The starting design, a 73-residue minibinder, lay with its first and third helices against its target, a STAS domain-containing protein from Actinomycetota.

Target sequence: MPDTWGLARTAEGLFAHGEIDLATADPFEERASEAVMKAAGSSVLIDLSGVTFMDSSGMRALIRVLELRSGKSLIVQPSRQVFMLLQLVALTDGVLPNVEILEPPLLDRPPVPD

Starting binder: NNGPPSPKLIRAFKLFLSLLKEFLQDAKKEGDKEAIEVYKQLIKELKKAFEDQDPDRMKDVFKKLFKFLLARN

Structure prediction before any mutation:
Amino acid sequence: MPDTWGLARTAEGLFAHGEIDLATADPFEERASEAVMKAAGSSVLIDLSGVTFMDSSGMRALIRVLELRSGKSLIVQPSRQVFMLLQLVALTDGVLPNVEILEPPLLDRPPVPD
Amino acid sequence: NNGPPSPKLIRAFKLFLSLLKEFLQDAKKEGDKEAIEVYKQLIKELKKAFEDQDPDRMKDVFKKLFKFLLARN
Repeated sequence: MPDTWGLARTAEGLFAHGEIDLATADPFEERASEAVMKAAGSSVLIDLSGVTFMDSSGMRALIRVLELRSGKSLIVQPSRQVFMLLQLVALTDGVLPNVEILEPPLLDRPPVPD
Repeated sequence: NNGPPSPKLIRAFKLFLSLLKEFLQDAKKEGDKEAIEVYKQLIKELKKAFEDQDPDRMKDVFKKLFKFLLARN
């Protein structure tokens, strides 16, 4: 089976891309948790803007990463699809005090060049 | 409410139910009897809230899940 996802550690934390579902959620959780725990700063960027698909398995894995007792502030940059899921489960309501959920990039609101 | 649930409410219910069932399955694999009972109760509450078409109560179920997870971590 070809890989449908990836994760890289970054200077700010991590960047993940592709599809996070039943087949990929466990390795996503493991690698994302490691990146959060090993990050050098007091804030970690969890950049999911490359994640094109996430289902309940991916959300469960993400929730487990977000609840880690890392001692750090977590900043989540979702893709549009991930943000819609986070809203559905009310994670954007500040229920995890060390977690901030950013809005996805707005493609339908480009700046007026002139 | 006497009408059918909206597509948005159905999508939220399916996501919430799938999530809770996966947490329950994990708890069963670990033999975690306290978590099994908590997740079973949350699933009952979710189904009732959906039957009543009450999205606020459905969200409250997930807030209870988060509280439980944080308390145990």

On the binder's first helix, Leu15 and Phe16 rested against the target's Leu88 and Val89, while Leu19, Glu22, Phe23 and Asp26 followed the target helix from Ser56 to Arg64. On the third helix, Phe62 and Phe66 covered a hydrophobic patch made by the target's Ile63, Val89, Leu91 and Val95, and the binder's tail reached target Glu67 and Arg69. All structures, and all verdicts on whether binding rose, fell or held, were computed rather than measured.

Carrying Leu69Arg, the binder was predicted to bind far better than the start. The leucine had leaned on target Glu67 without answering its charge. Arginine formed a salt bridge there, which apparently outweighed having the target's positive Arg64 nearby. Elsewhere, binder Lys63 gained a salt bridge to target Asp93, and binder Glu22 lost one to target Arg60. This variant became the running best, the base for the next step.

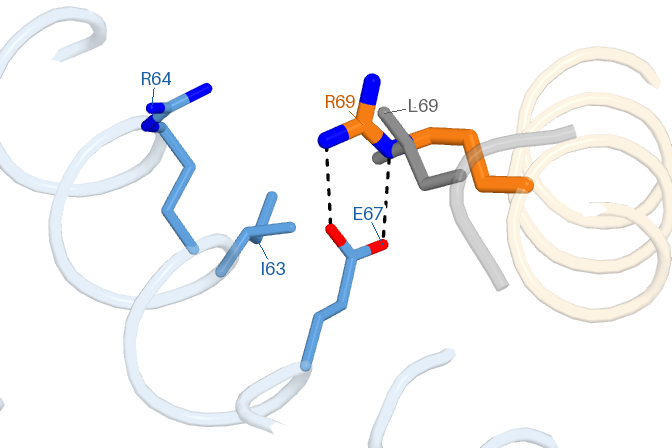
Leu69Arg, with the old side chain in gray, the new one in orange, and target Ile63, Arg64 and Glu67 in blue. The close-ups each come from a single predicted structure, whose polar contacts are dashed; the text follows the consensus of the predictions, so the two can differ.

The Phe23Val variant was expected to bind far less strongly and was dropped. The phenylalanine ring had lain against target Arg60 and Ile63, whereas valine made no lasting contact, probably because it is too short to span the gap.

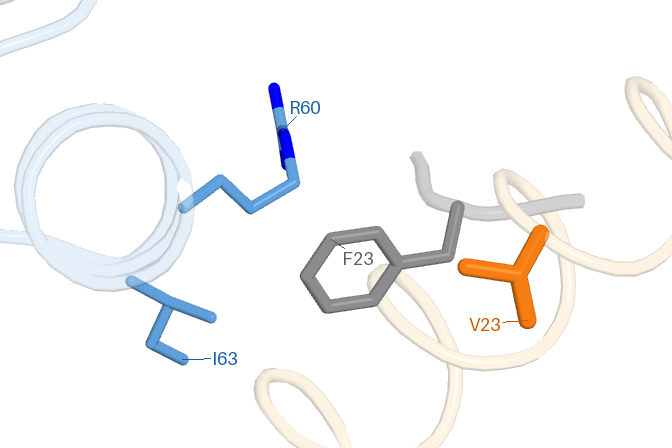
Phe23Val beside target Arg60 and Ile63.

With Ser18Gly, the binder was a comparable predicted hit to the running best. This first-helix serine only grazed target Ser56, so there seemed to be little contact for glycine to lose. Serine stayed.

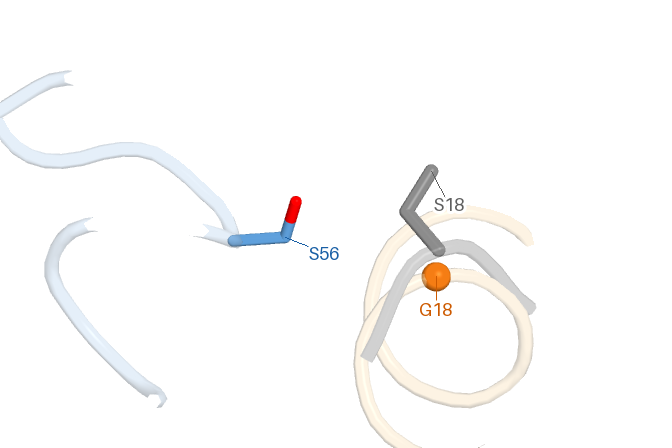
Ser18Gly beside target Ser56.

Carrying Leu19Glu, the binder was modelled as binding far worse than the running best. Leucine had nestled against target Ser56, Met59 and Arg60. Glutamate touched only Arg60, hydrogen bonding to its backbone, and the binder's neighbouring Phe23 lost its hold on target Arg60 and Ile63. A charge is probably costly to bury in so sheltered a spot.

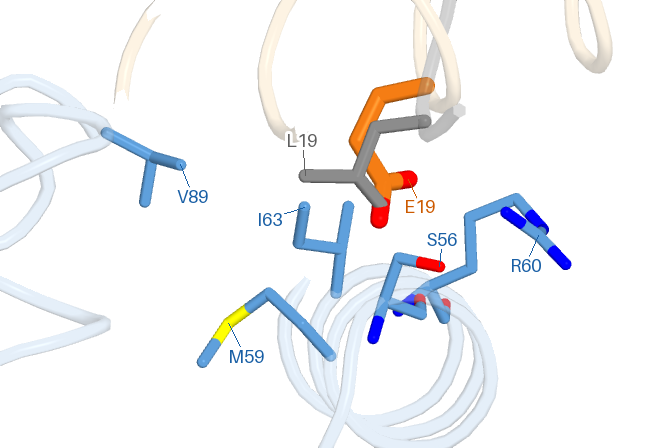
Leu19Glu among target Ser56, Met59, Arg60 and Ile63.

The Leu19Gln variant was also computed to bind far less strongly. Glutamine kept contact with target Met59 and Arg60 and hydrogen bonded to the backbone of Ser56 and Arg60. Since a neutral amide fared badly too, the likely problem was polarity rather than charge alone. Leucine was retained.

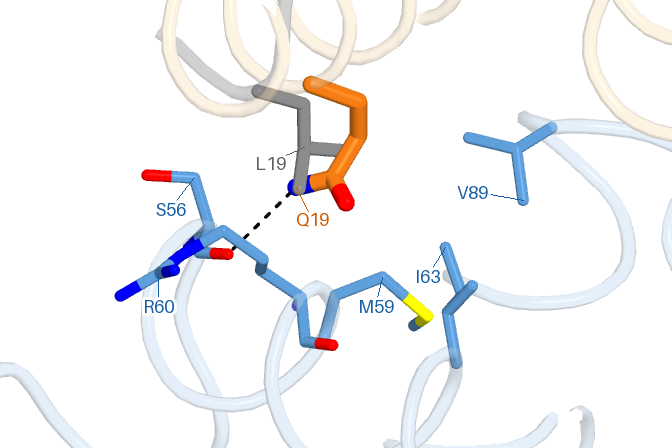
Leu19Gln among target Ser56, Met59, Arg60 and Ile63.

With Phe23Trp and Phe66Val together, the binder was a weaker predicted hit than the running best. Tryptophan preserved the contacts with target Arg60 and Ile63. Valine gave up target Ile63 and Leu91, kept Val95 and picked up Leu96. It may have underfilled that patch, but this step could not separate the two mutations, and neither was kept.

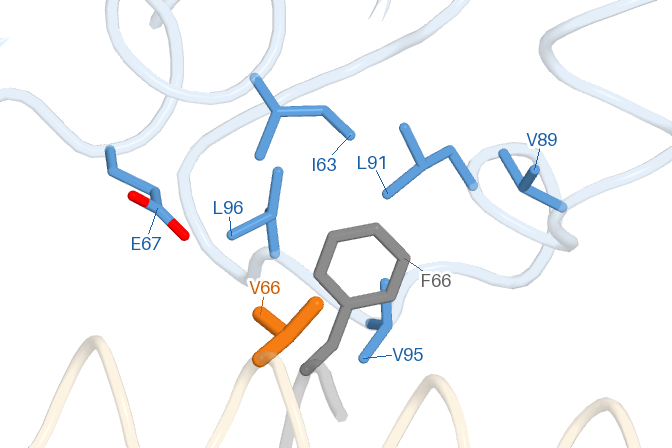
Phe66Val near target Ile63, Leu91, Val95 and Leu96.

Carrying Phe66Leu, the binder was predicted to bind better than the running best, and replaced it. Leucine still met target Leu91 and Val95, while binder Phe62 took over the contact with target Ile63. A smaller, more flexible hydrophobic side chain may have let the third helix settle more comfortably.

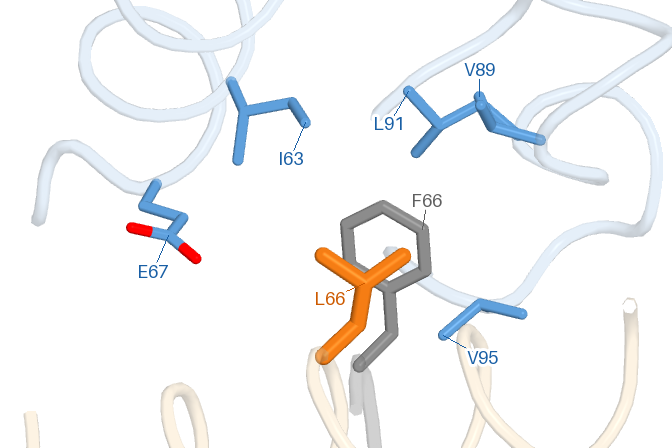
Phe66Leu near target Ile63, Leu91 and Val95.

The variant combining Glu22Trp and Phe23Tyr was expected to bind far less strongly. Tryptophan lay against target Arg60 but lost glutamate's hydrogen bond to Ser56. Tyrosine only brushed target Ile63 and Glu67, where phenylalanine had sat against Arg60 and Ile63. Two enlarged neighbours may have crowded the target helix, though neither could be blamed individually. Both were discarded.

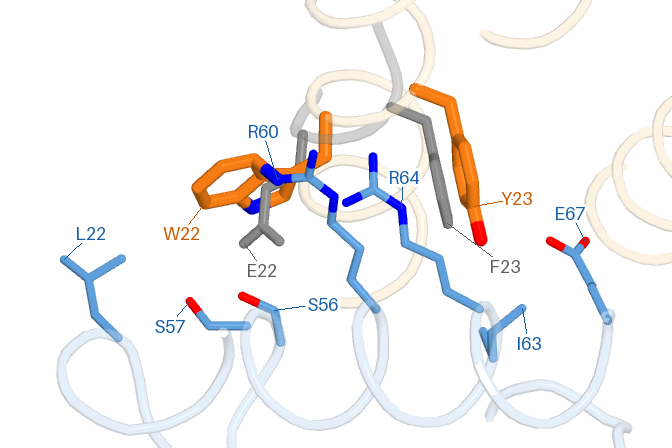
Glu22Trp and Phe23Tyr facing target Ser56, Ser57, Arg60, Ile63 and Glu67.

With Arg69Lys, the binder was a far weaker computed hit than the running best. Lysine kept both the salt bridge to target Glu67 and the proximity to target Arg64, so the contacts did not explain the drop. Arginine's broad, flat charged group may pair better with a carboxylate, but that is conjecture. Arginine stayed.

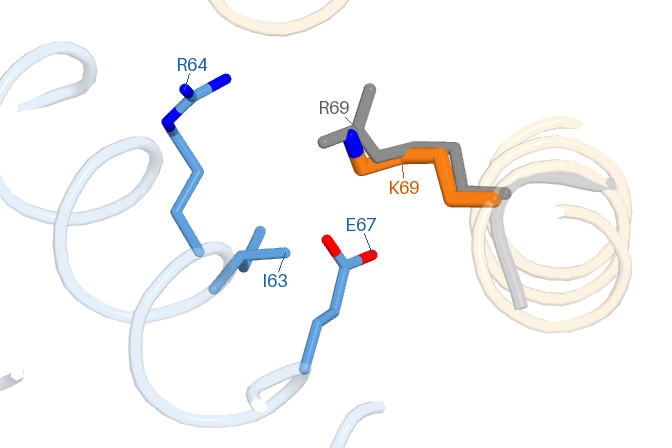
Arg69Lys beside target Ile63, Arg64 and Glu67.

Carrying Asn73Arg, the binder was predicted to bind much like the running best. The terminal asparagine had hydrogen bonded to target Glu67 and Arg69. Arginine bonded to the backbone of target Glu67 and Leu68 but brought its positive charge close to the target's Arg69. Those effects may have cancelled, and the mutation was not kept.

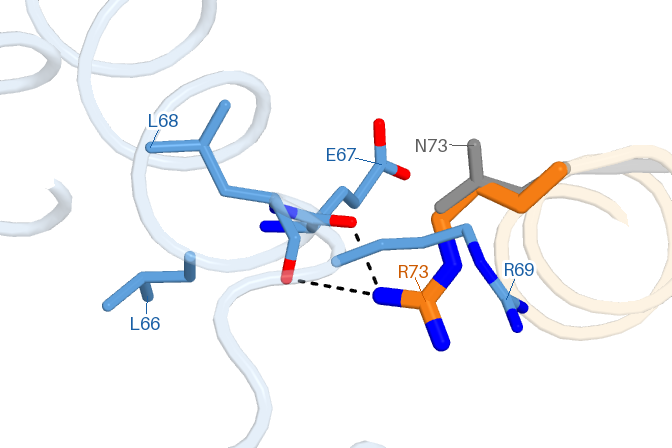
Asn73Arg beside target Glu67, Leu68 and Arg69.

The variant with Leu15Phe and Phe62Met was modelled as binding more strongly and became the running best. Phe15 kept leucine's contacts with target Ser56, Leu85, Leu88 and Val89 and extended them to Asp55 and Met59. Met62 held target Val89 but released Ile63, while binder Glu22 gained hydrogen bonds to target Ser57. Fuller packing by the ring was a plausible contributor, but the credit belonged to the pair.

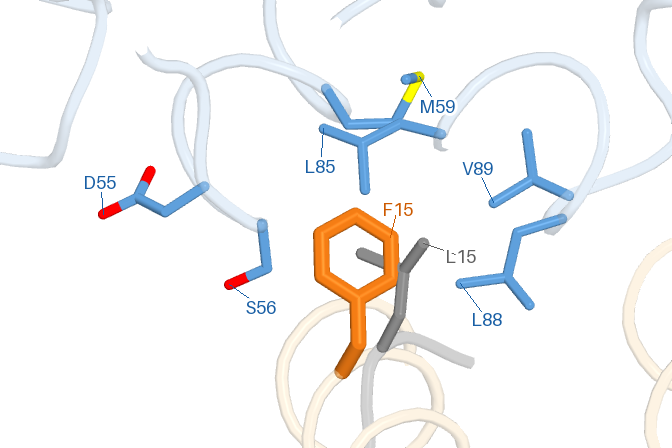
Leu15Phe among target Asp55, Ser56, Met59, Leu85, Leu88 and Val89.

With Arg11Phe, the binder was a comparable predicted hit to the running best. The first-helix arginine had no stable partner on the target, while phenylalanine reached its Leu85 and Leu88. This extra hydrophobic contact brought no clear benefit, perhaps because it lay at the rim of the interface, and arginine remained.

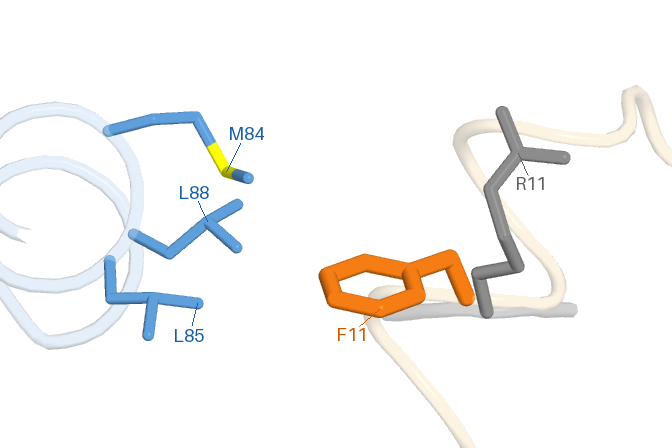
Arg11Phe beside target Met84, Leu85 and Leu88.

Carrying Phe15Tyr, the binder was computed to bind like the running best. Tyrosine preserved the ring's packing and added hydrogen bonds to the backbone of target Met54 and Asp55. A hydroxyl must shed water to make such bonds, which may have offset their value. Phenylalanine stayed.

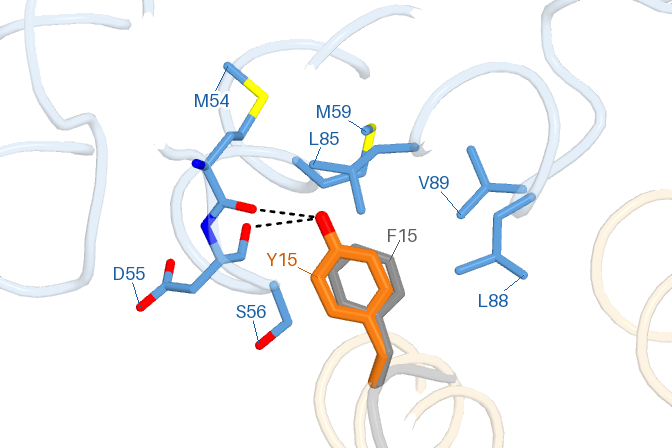
Phe15Tyr among target Met54, Asp55, Met59, Leu85 and Leu88.

The Lys67Val variant was expected to bind about as strongly and was not adopted. Both side chains merely skimmed target Val95 from the third helix, suggesting that this position contributed little to the interface.

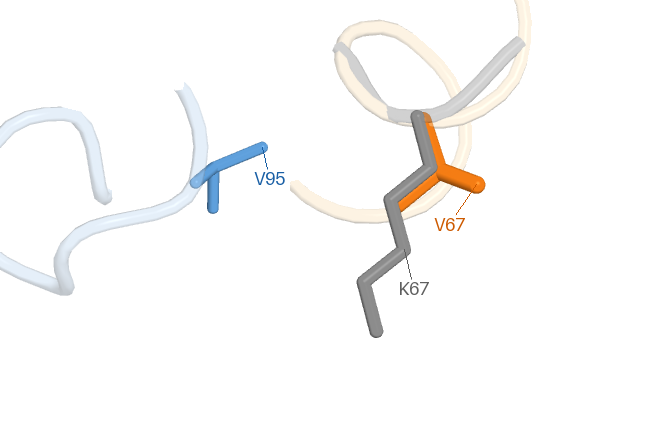
Lys67Val beside target Val95.

With Glu22His, the binder was a comparable modelled hit to the running best. Like glutamate, histidine hydrogen bonded to target Ser56 and Ser57 and lay against Arg60. The bond to the Ser57 backbone disappeared, while binder Ser18 gained one to target Ser56. The trade appeared even, and glutamate remained.

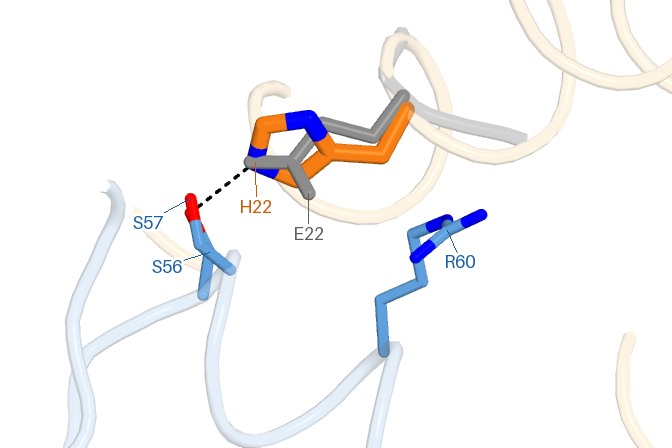
Glu22His facing target Ser56, Ser57 and Arg60.

Carrying Glu22Gln, the binder was again predicted to bind like the running best, which stayed unchanged. Glutamine also kept the bonds to the side chains of target Ser56 and Ser57. Together with histidine, it suggested that hydrogen bonding mattered more here than negative charge.

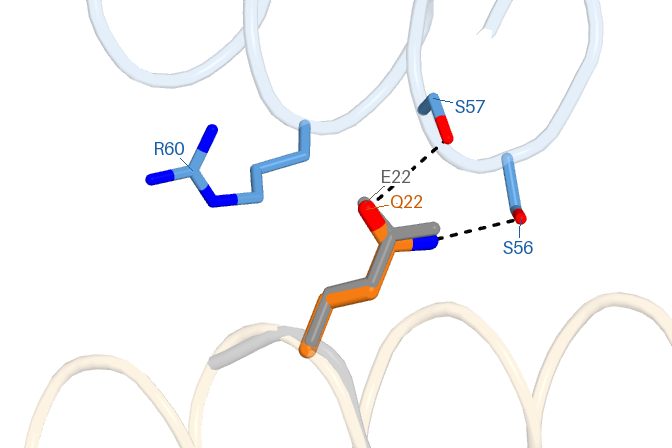
Glu22Gln facing target Ser56, Ser57 and Arg60.

The best design overall carried Leu15Phe, Phe62Met, Phe66Leu and Leu69Arg. It was predicted to bind far better than the start, with a confidently modelled interface.

Final binder: NNGPPSPKLIRAFKFFLSLLKEFLQDAKKEGDKEAIEVYKQLIKELKKAFEDQDPDRMKDVMKKLLKFRLARN

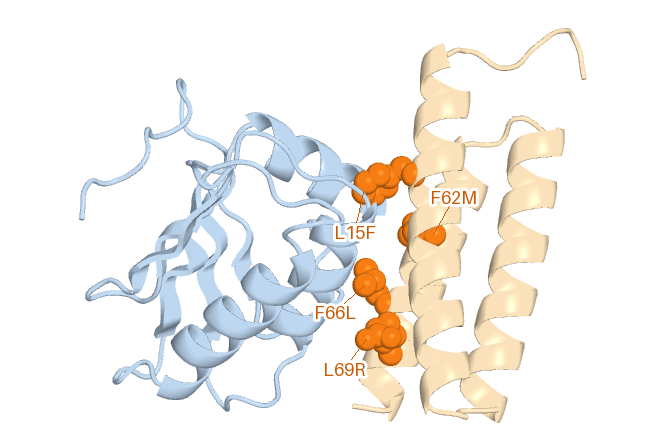
The final complex, with the target in pale blue, the binder in pale orange and the side chains that differ from the start as orange spheres.

Against this target, the predictions favored a hydrophobic centre with well-matched polar edges. On the binder's first helix, that meant phenylalanine or tyrosine at 15, Phe16 beside it, leucine at 19 and phenylalanine at 23, together covering target Met59, Ile63, Leu85, Leu88 and Val89. On the third helix, leucine was preferred to phenylalanine at 66, facing target Leu91 and Val95, and methionine served at 62 in company with Phe15.

At the edges, they favored arginine at binder position 69 for target Glu67, and a hydrogen-bonding side chain at 22 for target Ser56 and Ser57. Salt bridges also joined binder Asp26 to target Arg60 and Arg64, and binder Lys59 and Lys63 to target Asp93, though these positions were never varied. The mutations tried at 11, 18, 67 and 73 made little difference. The predictions argued against polar residues at 19, a short side chain at 23 and lysine at 69, and against pairing Trp22 with Tyr23 or Trp23 with Val66.